Biochemist: The target is an ABM domain-containing protein from Actinomycetes: MSVIVSVKIFGDTNVFTRSLEERADEYREISGRGRAQGAIHHQFAVGDGFILVIDEWESAAAFEKFFSDPELNAFIGSVGGDPNAAPEITVGESIDSPDKF

The starting nanobody, numbered sequentially along its chain, is: EVQLVESGGGLVQPGGSLRLSCAASGFTLSIKLMSWVRQAPGKGLEWIGEIWDDGSTDYNPSLKSLVTISRDNSKNTLYLQMNSLRAEDTATYYCTAFTINYGRTRKYAYYWGQGTTVTVSS

Structural biologist: All structures and effects here come from comparing computer predictions, not from measurements.

Biochemist: What does p.Leu33Lys, in the binder's CDR1, do?

Structural biologist: Leu33 has no assignable contacts, because the starting design cannot be placed reliably on the target. With lysine, computed binding goes up sharply, and this design becomes the current lead. Lys33 lies against target Ser68 and hydrogen-bonds to both its side chain and its backbone. Leucine's side chain can form neither bond, so the amine probably supplies an anchor.

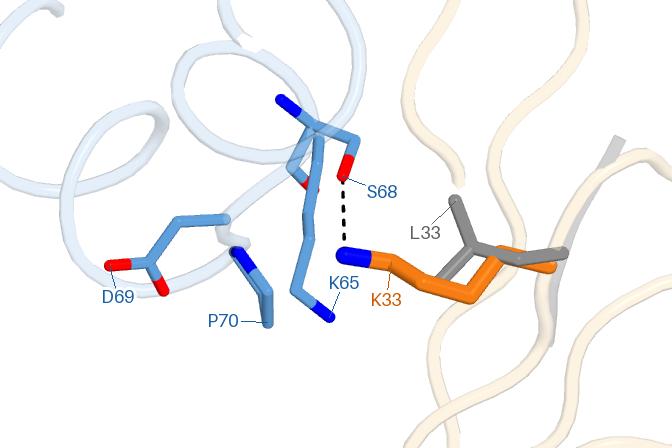
The p.Leu33Lys site, with the old side chain in gray, the new one in orange, and target Lys65, Ser68, Asp69 and Pro70 in blue. The close-ups each come from a single predicted structure, whose polar contacts are dashed; the description keeps to bonds found in a majority of the models.

Biochemist: Keeping Lys33, what about p.Ile100Trp, p.Arg106Gln and p.Tyr110Arg in CDR3?

Structural biologist: Ile100 touches target Glu64, while Arg106 pairs backbones with target Ile89 and touches Val91. Tyr110 hydrogen-bonds to the backbone of target Phe67 and rests against Ser68 and Asn73. This design is expected to be a much weaker binder. It has no dependable placement, and the three effects cannot be separated.

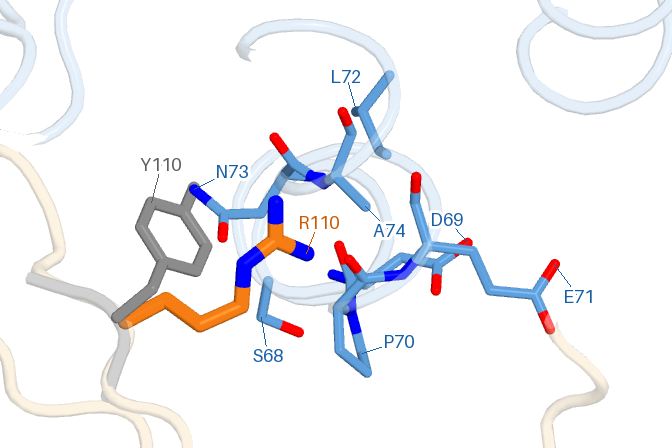
The p.Tyr110Arg mutation, overlaid on the earlier pose, beside target residues Ser68 through Ala74.

Biochemist: How does p.Ser35Ile in CDR1 fare?

Structural biologist: Ser35 only grazes target Pro70. The mutation is expected to hurt badly, leaving no convincing binding mode. A branched, bulkier side chain may not fit here.

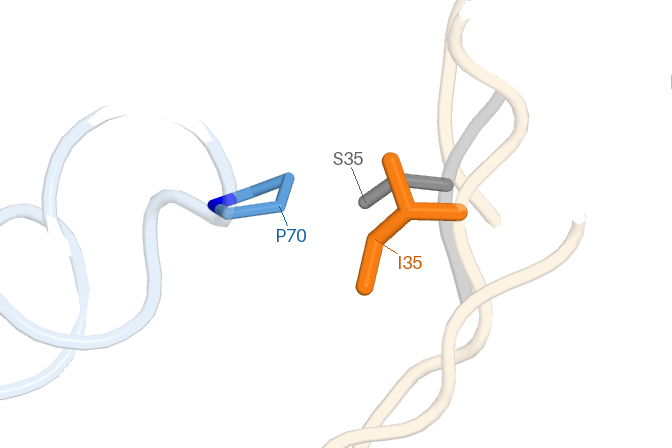
The p.Ser35Ile site with target Pro70.

Biochemist: And p.Ala109Pro in CDR3?

Structural biologist: Ala109 has no consistent contact with the target. Computed binding stays about the same, so the current lead is unchanged. Pro109 reaches target Ala86, and binder Tyr108 gains a hydrogen bond to target Glu64, but binder Tyr110 loses its bond to target Phe67. These and other shifts may cancel out.

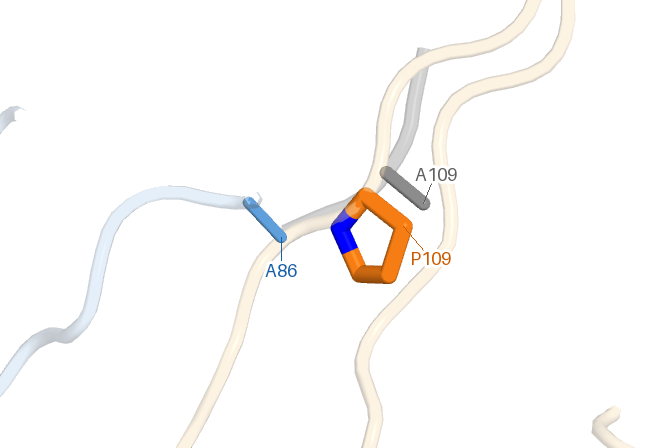
The p.Ala109Pro site with target Ala86.

Biochemist: What happens with p.Trp52His in CDR2?

Structural biologist: Trp52 lies against target Lys65. The design is predicted to bind more weakly. His52 makes no lasting contact, and binder Glu50 loses its salt bridge to that lysine. Despite added packing elsewhere, the smaller ring probably cannot replace the broad surface that tryptophan offers the lysine's hydrocarbon stem.

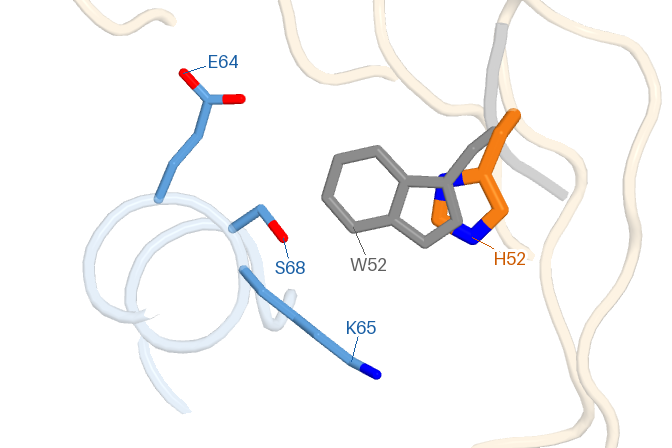
The p.Trp52His site with target Glu64, Lys65 and Ser68.

Biochemist: Back in CDR3, what does p.Tyr110Ser do?

Structural biologist: Tyr110 spans target Ser68 and Asn73 and bonds to the Phe67 backbone. Serine underperforms in silico. It keeps only the Asn73 contact, although binder Thr105 and Arg106 gain packing along the target's strand. Serine also has a hydroxyl, but seems too short to stand in for the ring.

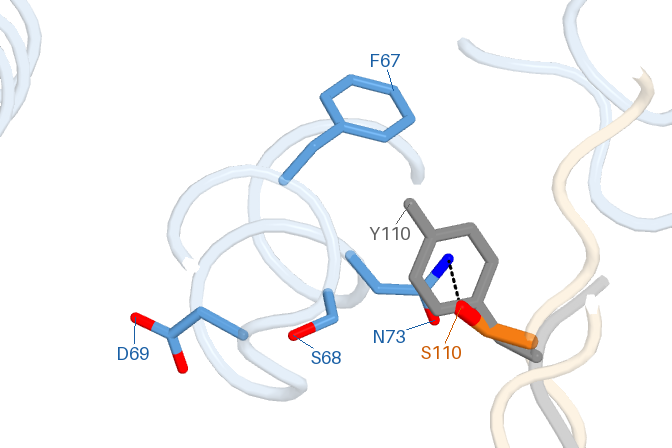
The p.Tyr110Ser site with target Phe67, Ser68, Asp69 and Asn73.

Biochemist: Suppose p.Lys33Arg, p.Tyr108Trp and p.Tyr110Thr come together?

Structural biologist: Lys33 and Tyr110 both engage target Ser68, while Tyr108 in CDR3 sits against target Phe63, Phe67 and Ile89, a hydrophobic patch. Computed binding goes down steeply, and no reliable complex emerges. Keeping the charge at 33 and an aromatic ring at 108 is not enough in this combination, though any of the mutations could be responsible.

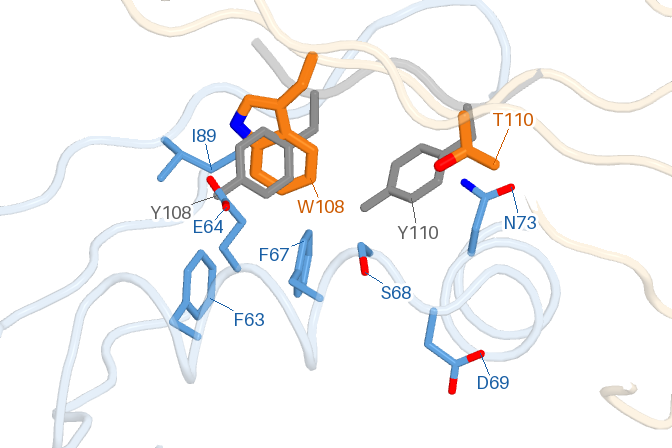
The p.Tyr108Trp and p.Tyr110Thr mutations, overlaid on the earlier pose, near target Phe63, Phe67, Ser68, Asn73 and Ile89.

Biochemist: What about p.Phe98Ile, p.Tyr108Gly and p.Tyr110Leu?

Structural biologist: Phe98, also in CDR3, joins Tyr110 against target Ser68, and Tyr108 covers the hydrophobic patch. The design is predicted to bind far more weakly. Its position on the target is uncertain. Removing all these rings plausibly strips away much of the loop's packing surface, and glycine may also loosen the loop.

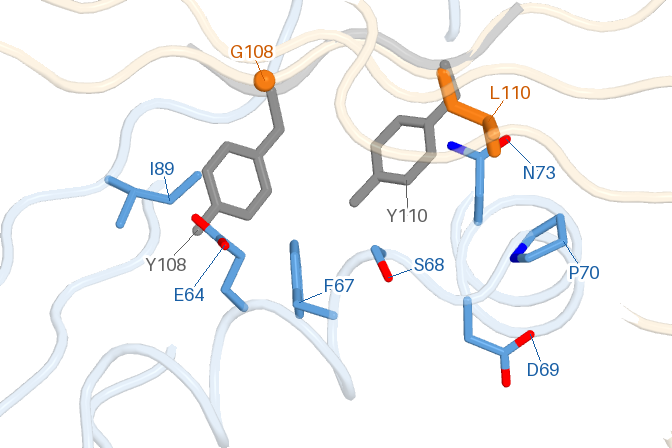
The p.Tyr108Gly and p.Tyr110Leu mutations, overlaid on the earlier pose, near target Phe67, Ser68, Asn73 and Ile89.

Biochemist: And p.Lys32Tyr in CDR1, with p.Thr96Gln and p.Tyr108Glu in CDR3?

Structural biologist: Lys32 brushes target Glu64, Thr96 meets target Pro70, and Tyr108 occupies the patch around target Phe67. Together these mutations are expected to hurt severely. There is no trustworthy arrangement to inspect, but a carboxylate would seem ill suited to a hydrophobic patch near Glu64. The other mutations may contribute too.

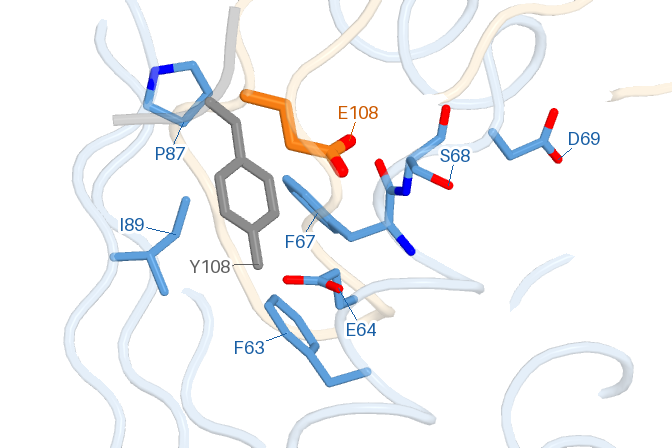
The p.Tyr108Glu mutation, overlaid on the earlier pose, near target Phe63, Glu64, Phe67 and Ile89.

Biochemist: How about p.Glu50Asp in CDR2, with p.Phe98Arg and p.Tyr102Phe in CDR3?

Structural biologist: Glu50 forms a salt bridge with target Lys65, Phe98 contacts target Ser68, and Tyr102 skims target Glu64. This design underperforms greatly in silico and finds no clear docking position. The shorter acid might fall short of Lys65, and arginine might repel it, but neither effect is isolated.

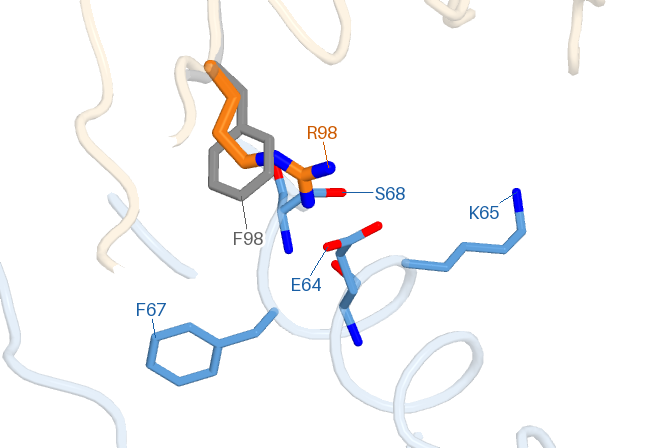
The p.Phe98Arg mutation, overlaid on the earlier pose, near target Glu64, Lys65, Phe67 and Ser68.

Biochemist: What does p.Thr96Val do alone?

Structural biologist: Thr96 rests against target Pro70. The design is expected to be a weaker binder. Val96 keeps that contact, and binder Arg106 gains one with target Ile89, so the contacts don't explain the decline. The two side chains have similar shapes, which suggests some role for threonine's hydroxyl.

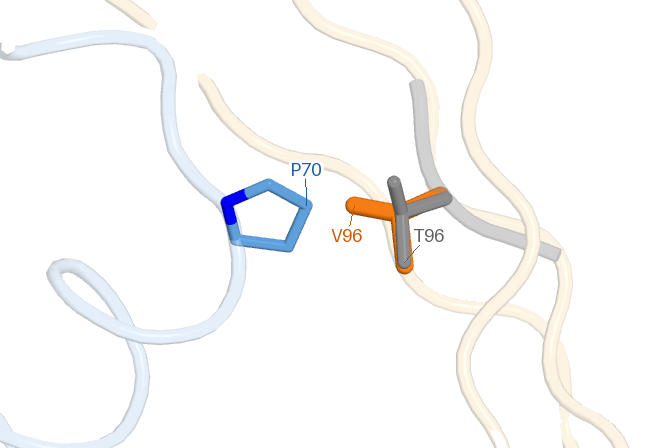
The p.Thr96Val site with target Pro70.

Biochemist: What of p.Lys107Thr, p.Ala109Pro and p.Tyr110Phe, all in CDR3?

Structural biologist: Lys107 touches target Glu88, Ala109 has no regular partner, and Tyr110 bonds to the target's Phe67 backbone while touching Ser68 and Asn73. This design is predicted to bind more tightly and becomes the current lead. Thr107 contacts target Pro87 and Glu88, and Pro109 meets target Ala86. Phe110 gives up the hydrogen bond but spreads across target Ser68, Asp69, Pro70 and Asn73.

Broader packing may outweigh the salt bridges that binder Glu50 and Asp58 lose with target Lys65. Proline alone makes little difference, so the gain presumably involves the other mutations or the combination.

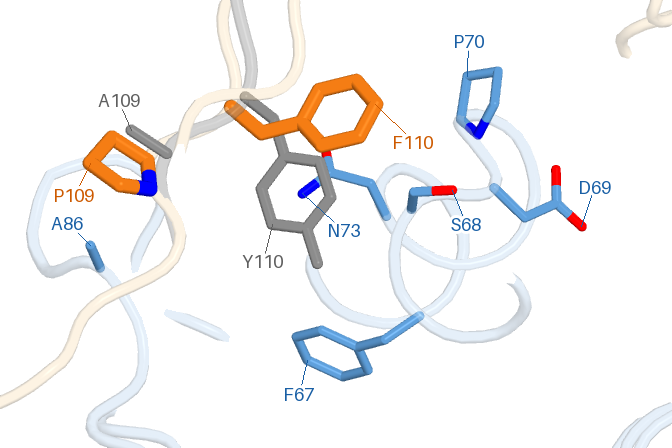
The p.Tyr110Phe and p.Ala109Pro sites with target Phe67 through Pro70, Asn73 and Ala86.

Biochemist: With those three carried forward, what does p.Ile100Val do?

Structural biologist: Ile100 leans on target Glu64. Computed binding goes up, making this design the current lead. Val100 itself has no persistent target contact. However, binder Tyr108 now hydrogen-bonds to Glu64, Phe98 reaches target Phe67, and Asp58 regains its bridge to target Lys65. Contacts from binder Thr107 to target Pro87 and from Tyr108 to target Phe63 disappear. Trimming one carbon may let the neighbouring residues settle more favorably.

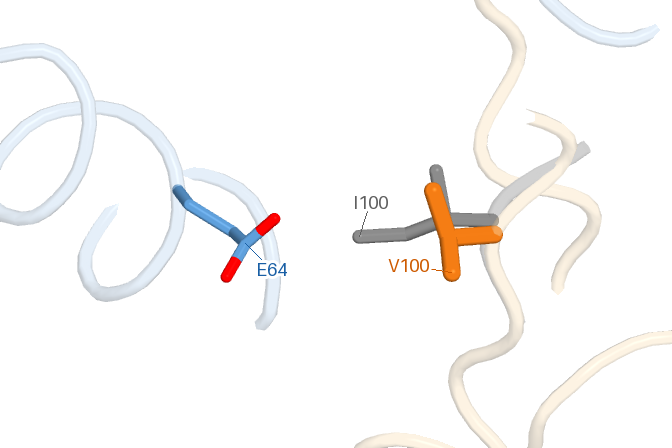
The p.Ile100Val site with target Glu64.

Biochemist: Keeping Val100, how does p.Tyr108Trp fare?

Structural biologist: Tyr108 hydrogen-bonds to target Glu64 and nestles against it, Phe67 and Ile89. The design is expected to be a far weaker binder. Trp108 still touches Glu64 and Ile89 and adds target Phe63, but loses both the hydrogen bond and the Phe67 contact. Tyrosine's ring and hydroxyl appear better matched to a hydrophobic patch with an acidic edge.

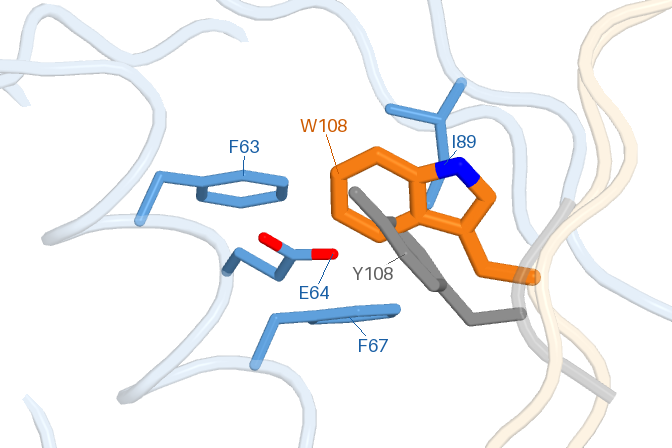
The p.Tyr108Trp site with target Phe63, Glu64, Phe67 and Ile89.

Biochemist: And p.Lys33Leu with p.Thr105His and p.Phe110Leu?

Structural biologist: Lys33 hydrogen-bonds to target Ser68, Thr105 in CDR3 touches target Glu88, and Phe110 covers target Ser68 through Pro70, plus Asn73. Computed binding goes down a long way, with no credible placement. Restoring the starting leucine removes the amine that seems to anchor CDR1, although the other mutations may add to the loss.

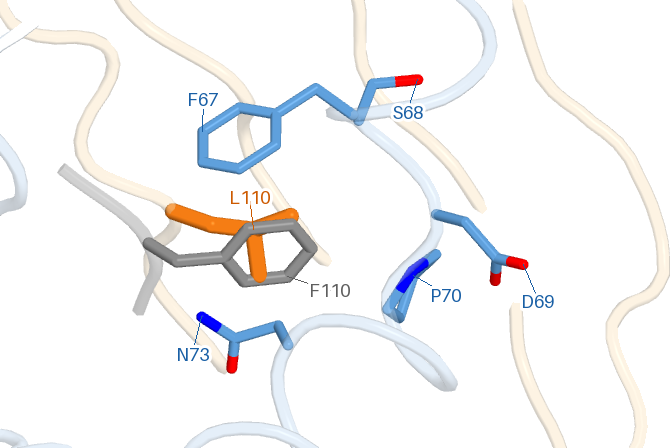
The p.Phe110Leu site with target Phe67 through Pro70 and Asn73.

Biochemist: What about p.Phe110Arg by itself?

Structural biologist: Phe110 lies across target Ser68, Asp69, Pro70 and Asn73. Arginine is expected to hurt greatly, and the binding geometry becomes uncertain. Despite the nearby acid, this surface seems to prefer a flat, neutral ring to a flexible, charged chain.

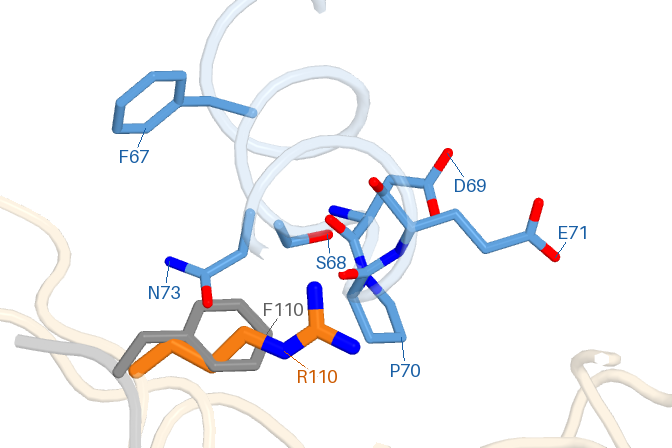
The p.Phe110Arg mutation, overlaid on the earlier pose, near target Phe67 through Glu71 and Asn73.

Biochemist: How does p.Ser35Glu compare with the current lead?

Structural biologist: Ser35 makes only glancing contact with target Pro70. The design is predicted to bind much more weakly. Glu35 presses against Pro70, but binder Trp47 loses its backbone hydrogen bond to target Glu71, Asp58 its bridge to target Lys65, and Phe110 its contact with target Asp69. As with isoleucine, extra bulk probably disturbs the surrounding fit.

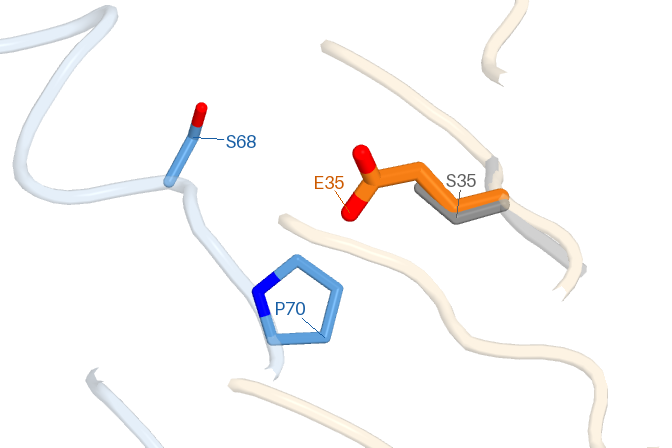
The p.Ser35Glu site with target Ser68 and Pro70.

Biochemist: And p.Ser35Gly with p.Arg106Ser and p.Tyr108Ser?

Structural biologist: Ser35 just reaches target Pro70, Arg106 pairs backbones with target Ile89, and Tyr108 engages target Glu64, Phe67 and Ile89. In silico, this design underperforms by a wide margin. The binder shifts: Gly35 has no stable contact, both new serines merely brush target Ala86, and binder Thr105 and Thr107 leave target Glu88. Losing the long side chains may unseat CDR3, but no single mutation can be blamed.

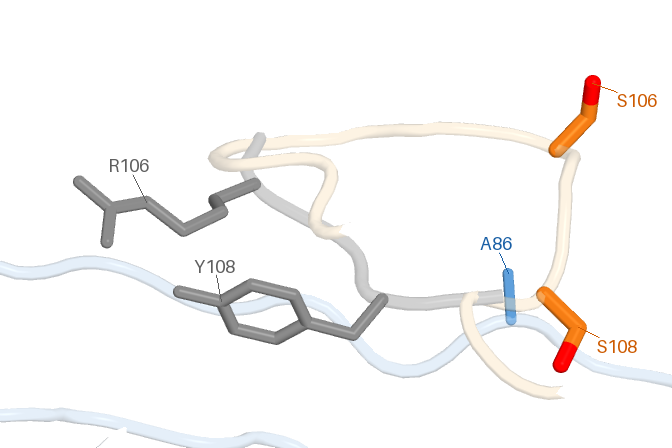
The p.Tyr108Ser and p.Arg106Ser sites near target Ala86, with the old binder overlaid on the new pose.

Biochemist: Which design comes out best overall?

Structural biologist: The one carrying p.Leu33Lys, p.Ile100Val, p.Lys107Thr, p.Ala109Pro and p.Tyr110Phe. It has a confidently modelled interface and is predicted to bind far more tightly than the start.

Its sequence is: EVQLVESGGGLVQPGGSLRLSCAASGFTLSIKKMSWVRQAPGKGLEWIGEIWDDGSTDYNPSLKSLVTISRDNSKNTLYLQMNSLRAEDTATYYCTAFTVNYGRTRTYPFYWGQGTTVTVSS

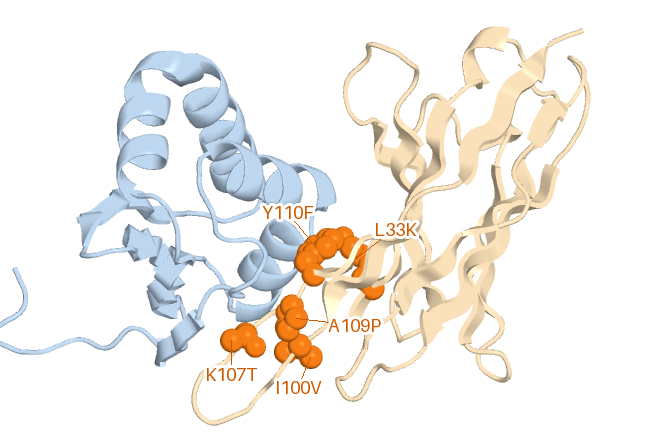
The whole final complex, with the target in pale blue, the binder in pale orange and the side chains that differ from the start as orange spheres.

Biochemist: So what does this target want from a binder?

Structural biologist: The predictions favor a lysine at binder position 33 to hydrogen-bond with target Ser68, supported by aromatic rings. Position 108 suits tyrosine, which joins packing against target Phe67 and Ile89 with a bond to Glu64. Position 110 suits a ring, phenylalanine in the best design, over target Ser68 through Pro70 and Asn73. Tryptophan is preferred to histidine at 52, beside target Lys65.

Other contacts complete the modelled interface, though their individual worth is untested. Binder Phe98 covers target Glu64, Phe67 and Ser68, while binder Lys32 and Asp58 form salt bridges with target Glu64 and Lys65, respectively. Binder residues 105 to 109 run along the target's Ala86 to Ile89 stretch, with backbone pairing at 106. Framework Val37, Trp47 and Trp112 surround target Pro70.

The predictions also favor modest side chains on the binder: serine at 35, threonine at 96 and valine at 100. They argue against leucine at 33, added bulk at 35, tryptophan at 108, serine or arginine at 110, and removing several CDR3 rings at once.